Scientist: How does a small protein cover a patch of leucines and aromatic rings while accommodating the polar and charged groups around it? That is the problem posed by this helical site on choline kinase from flowering plants (Mesangiospermae).

The target, possibly a single domain of the enzyme, is: MIDEENSSITFIDYEFASHNHIAYDLAYHFCEMEADYHSDNPHVIHYSKYPGLEERQRFIYIYLSSDGKKPSNIEVEQLVNVAEKYTLACHLFYGLWGLLWNAIRTADFDCKEYARQRLEQYWSKKITLLDSSSIISQNGICQ

The starting design, a 66-residue minibinder with three helices, is: RKKLIDYVVRYLGPRLKKRGSPNGEKDLRKLAEMMLDMASLPHGSPERKEARYEVMEEAMILAEYI

Colleague: The structures are computer models, and every binding effect is predicted from them rather than measured. Each round alters the working design, the best binder so far, and only improvements carry forward.

Scientist: We begin with Ile5 to Val, Leu36 to Ile and Ile66 to Val. Ile5 grazes target Leu100, Leu36 meets target Leu100 and Trp101, and Ile66 touches target Leu92 and Tyr122, its backbone hydrogen-bonding to target Lys126. What happens?

Colleague: Predicted affinity is lower. Neither valine holds a contact, and Ile36 misses target Trp101. Reduced reach may be responsible, though no substitution is isolated.

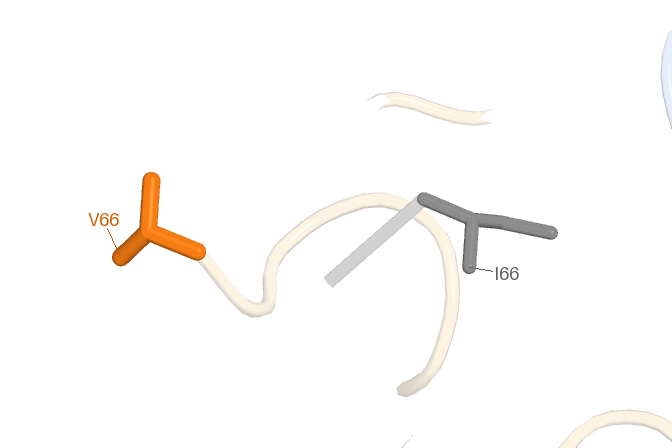
Ile66 to Val, with the old binder overlaid on the new pose, the old side chain gray and the new orange; target residues, otherwise blue, are too distant to appear. Each close-up shows one of several predicted models, with close polar atoms joined by dashes; the description keeps to bonds found in a majority of the models.

Scientist: What about Lys49 to Arg in helix 3, where the lysine has no lasting target contact?

Colleague: Predicted affinity is essentially unchanged. Arginine keeps the charge and likewise finds no steady partner.

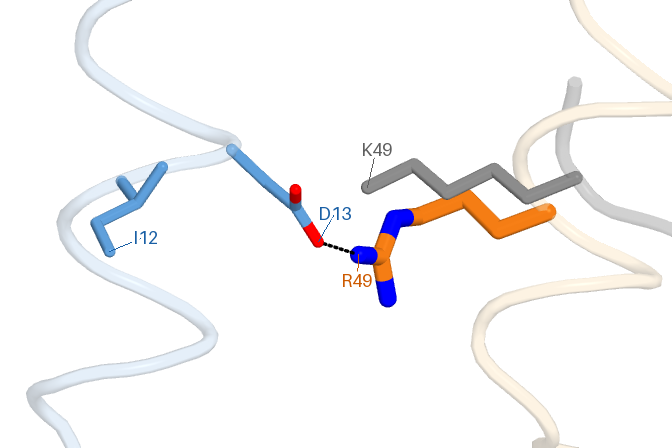
Lys49 to Arg, with target Ile12 and Asp13.

Scientist: In helix 2, binder Leu31 rests against target Leu96. And Leu31 to Pro?

Colleague: It is predicted to destabilize the complex. Proline still touches target Leu96, but binder Leu28 no longer does. Lacking an amide hydrogen, proline probably distorts the helix here.

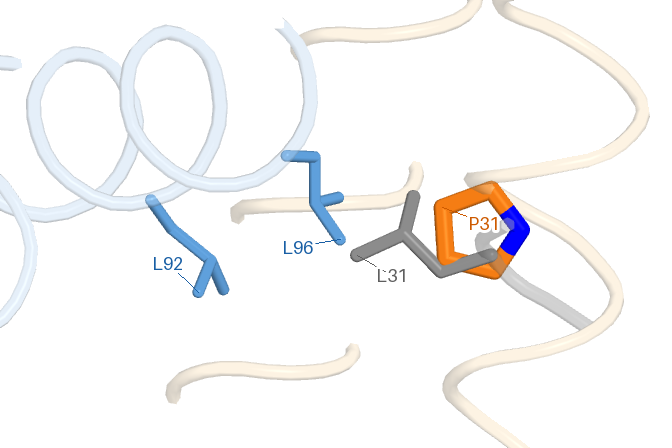
Leu31 to Pro, with target Leu92 and Leu96.

Scientist: Its neighbor Ala32 touches target Leu100. How does Ala32 to Leu fare?

Colleague: It is predicted to bind about as well. Leucine also reaches target Leu96, but binder Tyr7, Tyr11 and Ile66 lose contacts, perhaps cancelling the benefit.

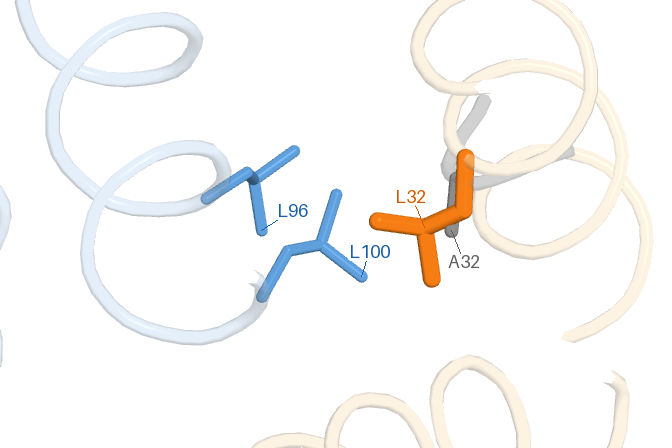
Ala32 to Leu, with target Leu96 and Leu100.

Scientist: Arg15 to Met changes a loop residue that forms a salt bridge with target Glu120 and leans on target Trp123. The result?

Colleague: There is no clear predicted change. Methionine lacks the bridge and only brushes target Trp123. Repulsion between binder Arg19 and target Lys126 also disappears, which may compensate.

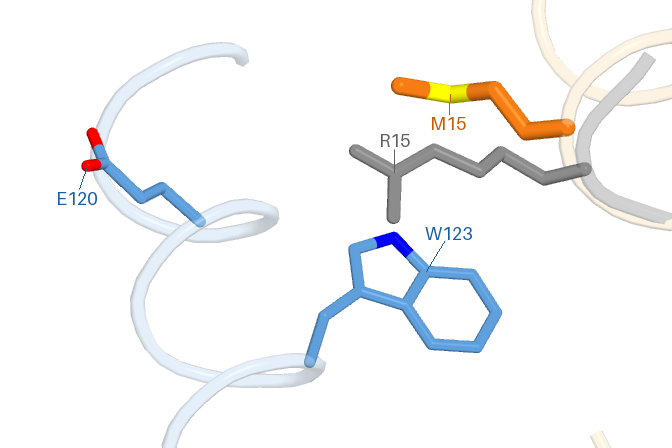
Arg15 to Met, with target Glu120 and Trp123.

Scientist: Now Leu4 to Lys, Ala32 to Tyr and Ile66 to Tyr. Leu4 skims target Leu100 and Ala103, Ala32 meets target Leu100, and Ile66 engages target Leu92, Tyr122 and Lys126.

Colleague: That brings a large predicted loss. Lys4 reaches target Ile104, and Tyr32 hydrogen-bonds to the backbone of target Leu96, but Tyr66 retains only its backbone bond. Binder Tyr7, Val8 and Tyr11 lose leucine contacts, suggesting that the combination unseats helix 1.

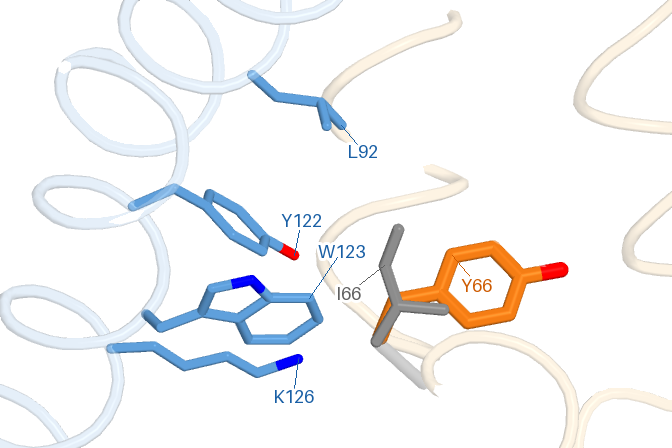
Ile66 to Tyr, with target Leu92, Tyr122, Trp123 and Lys126.

Scientist: And Glu64 to Asp, late in helix 3, where glutamate just reaches target Lys126?

Colleague: Predicted binding holds level. Aspartate keeps the charge and the marginal contact, so length seems unimportant here.

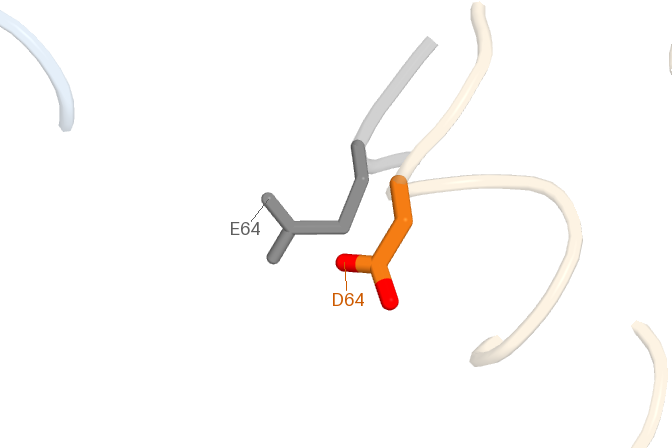
Glu64 to Asp, with no target residue near enough to draw.

Scientist: Binder His43, in a loop, grazes target Met1. What does His43 to Arg do?

Colleague: It gives a comparable predicted binder. Arginine brushes target Glu4, probably too lightly for the opposite charges to matter.

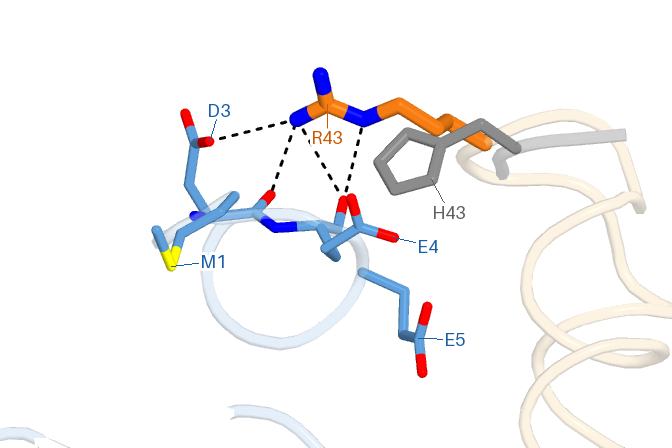
His43 to Arg, with target Met1, Asp3, Glu4 and Glu5.

Scientist: Next come Leu12 to Phe, Met56 to Leu and Glu57 to Asp. In helix 1, Leu12 touches target Leu99 and Trp123. In helix 3, Met56 sits among target Tyr24, Ala89, Cys90 and Phe93, while Glu57 hydrogen-bonds to target Tyr86.

Colleague: Together they are predicted to stabilize the complex, and all three enter the working design. Phe12 keeps the old contacts and adds target Leu92, Leu96 and Leu119. Leu56 occupies the same pocket, and both it and Asp57 hydrogen-bond to target Tyr24. Fuller hydrophobic coverage and the new bonds may both help, but their contributions cannot be separated.

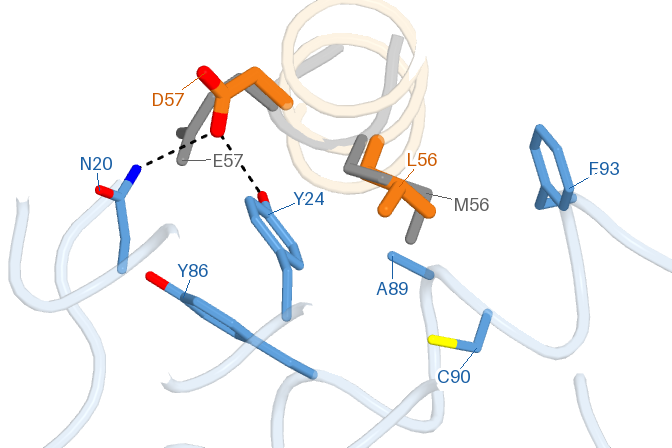
Met56 to Leu and Glu57 to Asp, with target Tyr24, Tyr86, Ala89, Cys90 and Phe93.

Scientist: What of Leu28 to Lys, Ala39 to Gly and Glu64 to Lys? In helix 2, Leu28 meets target Leu96 and Ala39 meets target Trp101. Glu64 now has no steady partner.

Colleague: The design is predicted to bind far worse. None of the replacements holds a target contact. Lost hydrophobic packing is a likely cause, and glycine may also loosen the helix.

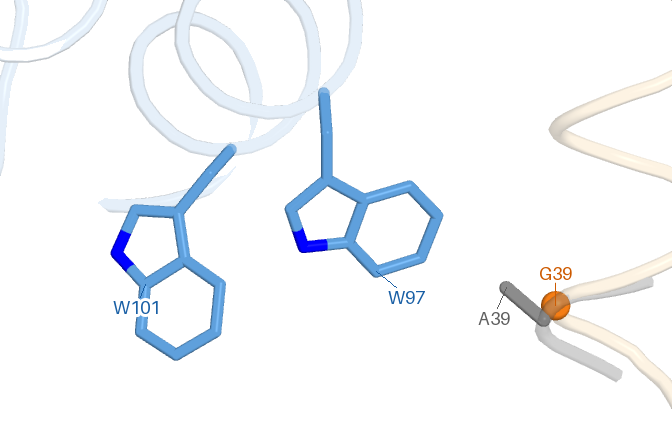
Ala39 to Gly, with target Trp97 and Trp101.

Scientist: Consider Tyr11 to Ser, Leu36 to Val and Tyr53 to Trp. Tyr11 covers target Leu99 and Leu119, and Leu36 touches target Leu100. Tyr53 lies against target His21, Tyr24 and Asp25, hydrogen-bonding to that aspartate.

Colleague: This is a poorer predicted binder. Val36 keeps its contact, and Trp53 keeps the hydrogen bond but loses target Tyr24. Ser11 scarcely reaches target Leu99. Reduced aromatic packing at either position could explain it.

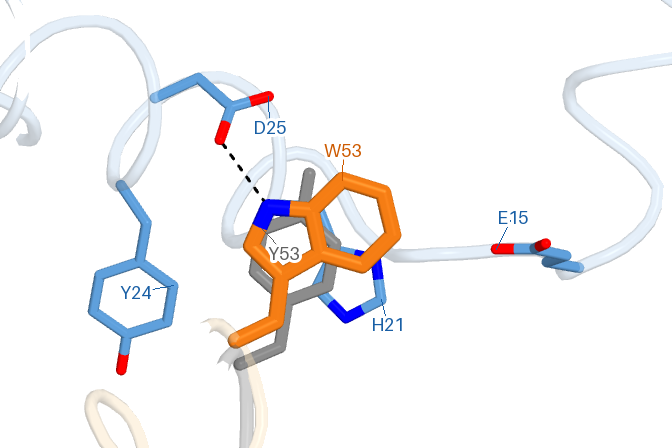
Tyr53 to Trp, with target Glu15, His21, Tyr24 and Asp25.

Scientist: Binder Ala63 touches target Leu88 and Tyr122, with a backbone bond to target Lys126. How about Ala63 to Met?

Colleague: Predicted affinity stays about the same. Methionine adds target Ala89 while binder Ala59 loses it, so the packing may largely be redistributed.

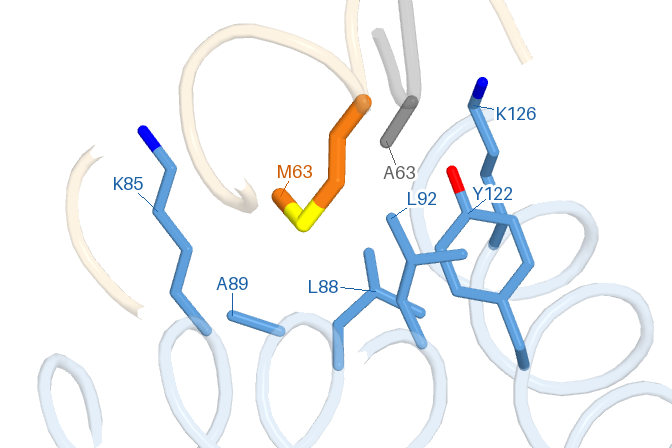
Ala63 to Met, with target Leu88, Ala89, Tyr122 and Lys126.

Scientist: Lys49 to Arg returns this round, with the lysine now grazing target Asp25. What follows?

Colleague: Neither a predicted gain nor a loss. Arginine makes no lasting contact, suggesting that the fleeting one contributes little.

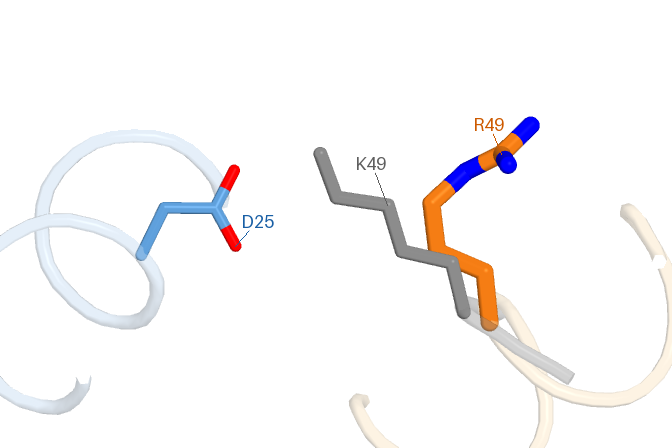
Lys49 to Arg, with target Asp25.

Scientist: And Glu64 to Gln, where glutamate still lacks a steady partner?

Colleague: It is predicted to bind similarly. Glutamine only skims target Lys126, so the negative charge appears dispensable.

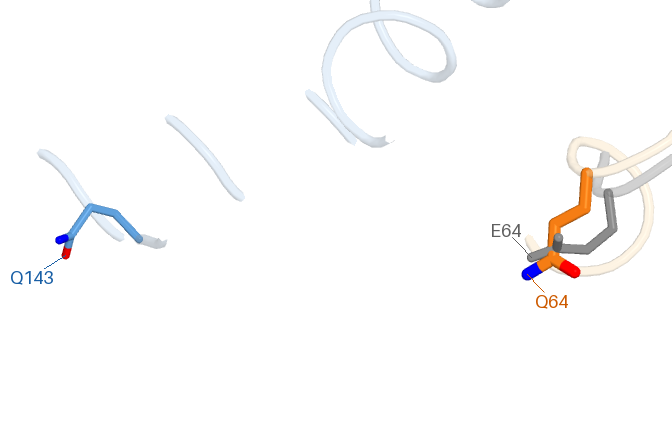
Glu64 to Gln, with target Gln143.

Scientist: Take Met38 to Trp, Leu56 to Trp and Ile66 to Tyr. Met38 touches target Phe93, Leu56 fills the pocket by target Tyr24 and Phe93, and Ile66 has just its backbone bond to target Lys126.

Colleague: The combination is predicted to destabilize the complex. Trp38 adds target Trp97, Trp56 adds target Tyr28, and Tyr66 keeps its bond. However, position 56 loses its backbone bond with target Tyr24, and binder Leu28 leaves target Leu96. The bulky rings may disturb the overall fit.

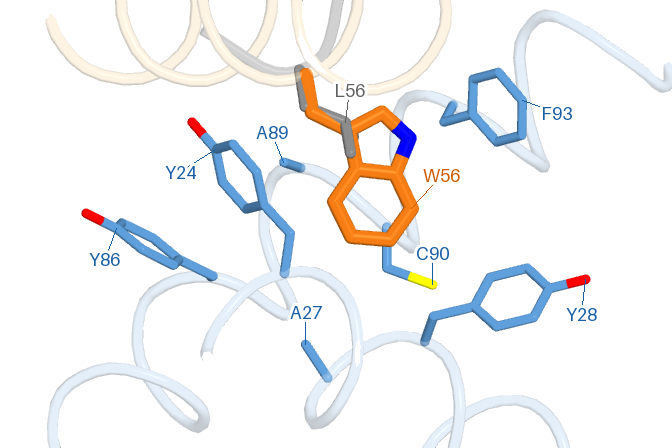
Leu56 to Trp, with target Tyr24, Tyr28, Ala89, Cys90 and Phe93.

Scientist: What does Leu28 to Arg do alone, at the contact with target Leu96?

Colleague: Predicted affinity is much lower. Arginine finds no stable partner, and binder Phe12 loses target Trp123. As the earlier lysine also suggests, a charged side chain seems ill suited to this nonpolar spot.

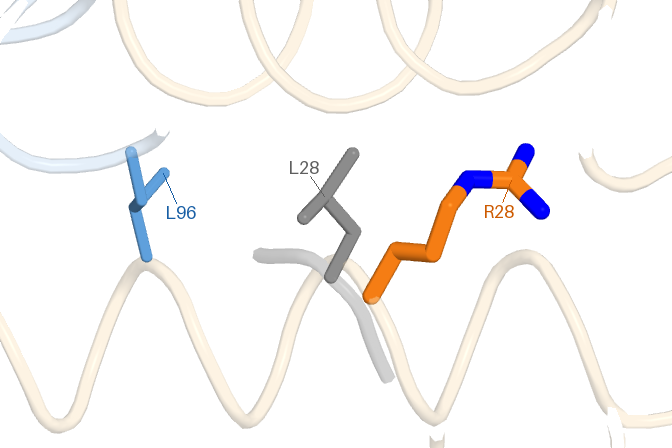
Leu28 to Arg, with target Leu96.

Scientist: Then Ile5 to Val, Tyr53 to Asn and Tyr65 to Met? Ile5 and Tyr65 brush target Leu100 and Lys126 respectively, while Tyr53 engages target His21, Tyr24 and Asp25.

Colleague: The predicted loss is large. The binder shifts, Val5 and Met65 hold no contacts, and Asn53 retains only target Tyr24, which loses its backbone bonds with binder Leu56 and Asp57. Removing the ring at 53 is a plausible cause, though not an isolated one.

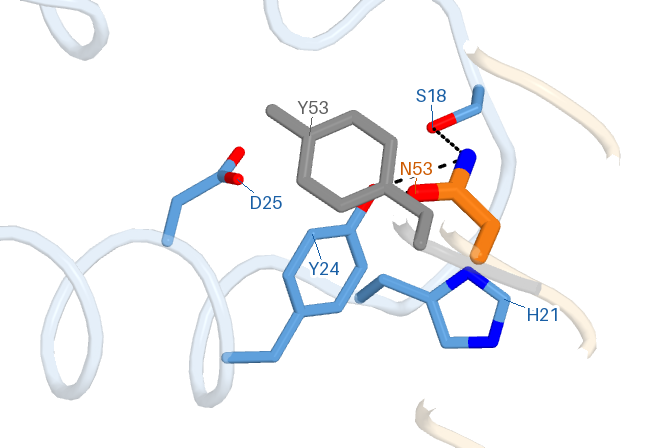
Tyr53 to Asn, with target Ser18, His21, Tyr24 and Asp25.

Scientist: In helix 1, binder Leu4 now rests on target Ala103 and Ile104. What about Leu4 to Pro?

Colleague: It is predicted to bind far better and joins the working design. Proline keeps both contacts, while binder Tyr7 gains a hydrogen bond to target Asn102 and contact with target Ala103. Helices tolerate proline best near their start, where its rigidity may help position Tyr7.

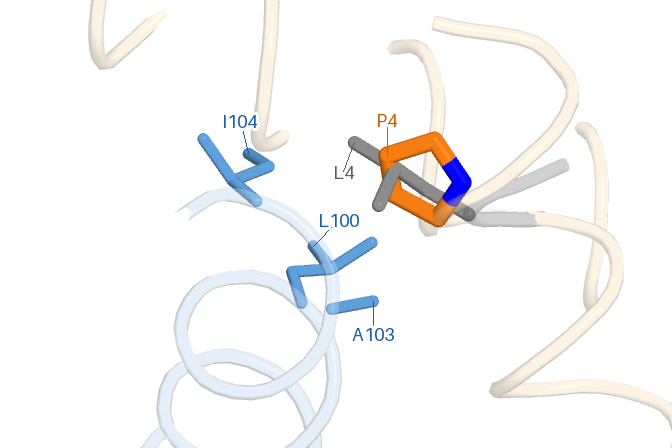
Leu4 to Pro, with target Leu100, Ala103 and Ile104.

Scientist: And Ala63 to Arg, where alanine still meets target Leu88, Tyr122 and Lys126?

Colleague: Predicted affinity hardly moves. Arginine keeps target Tyr122 and Lys126 but loses Leu88, and binder Ile66 loses its backbone bond. The contacts do not explain why this is tolerated.

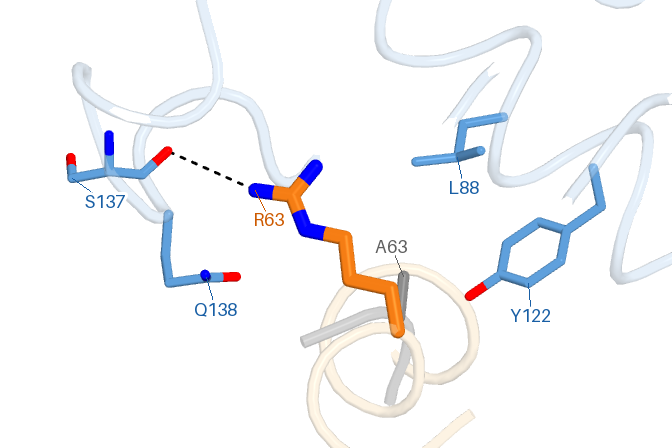
Ala63 to Arg, with target Leu88, Tyr122, Ser137 and Gln138.

Scientist: Which design is best overall?

Colleague: The one carrying Leu4 to Pro, Leu12 to Phe, Met56 to Leu and Glu57 to Asp. Its interface is confidently modelled, and its predicted affinity is far higher than the starting design's.

Its sequence is: RKKPIDYVVRYFGPRLKKRGSPNGEKDLRKLAEMMLDMASLPHGSPERKEARYEVLDEAMILAEYI

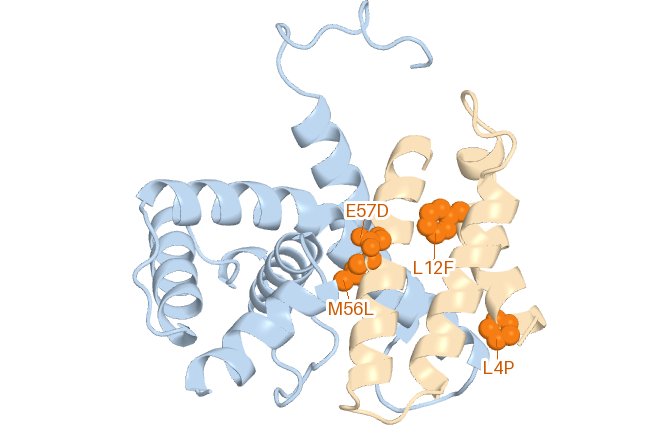
The final complex, with the target pale blue, the binder pale orange and the substituted side chains as orange spheres.

Scientist: So what does this target want from a binder?

Colleague: The predictions favor a fitted hydrophobic face, with binder Val8, Tyr11, Phe12, Leu28, Leu31, Met35 and Leu36 covering target Leu96, Leu99 and Leu100, and binder Leu56 beside target Phe93. At the polar rim, they favor hydrogen bonds from binder Tyr53, Asp57 and Tyr7 to target Asp25, Tyr24 and Asn102 respectively. Binder Pro4 is supported on its own, whereas Phe12, Leu56 and Asp57 are supported as a set.

Binder positions 15, 43, 49, 63 and 64 tolerate the single substitutions tried. The predictions argue against positive charge at 28 and proline at 31 and, less certainly because those substitutions come in groups, against small polar residues at 11 and 53 or several bulky new rings crowded into the interface.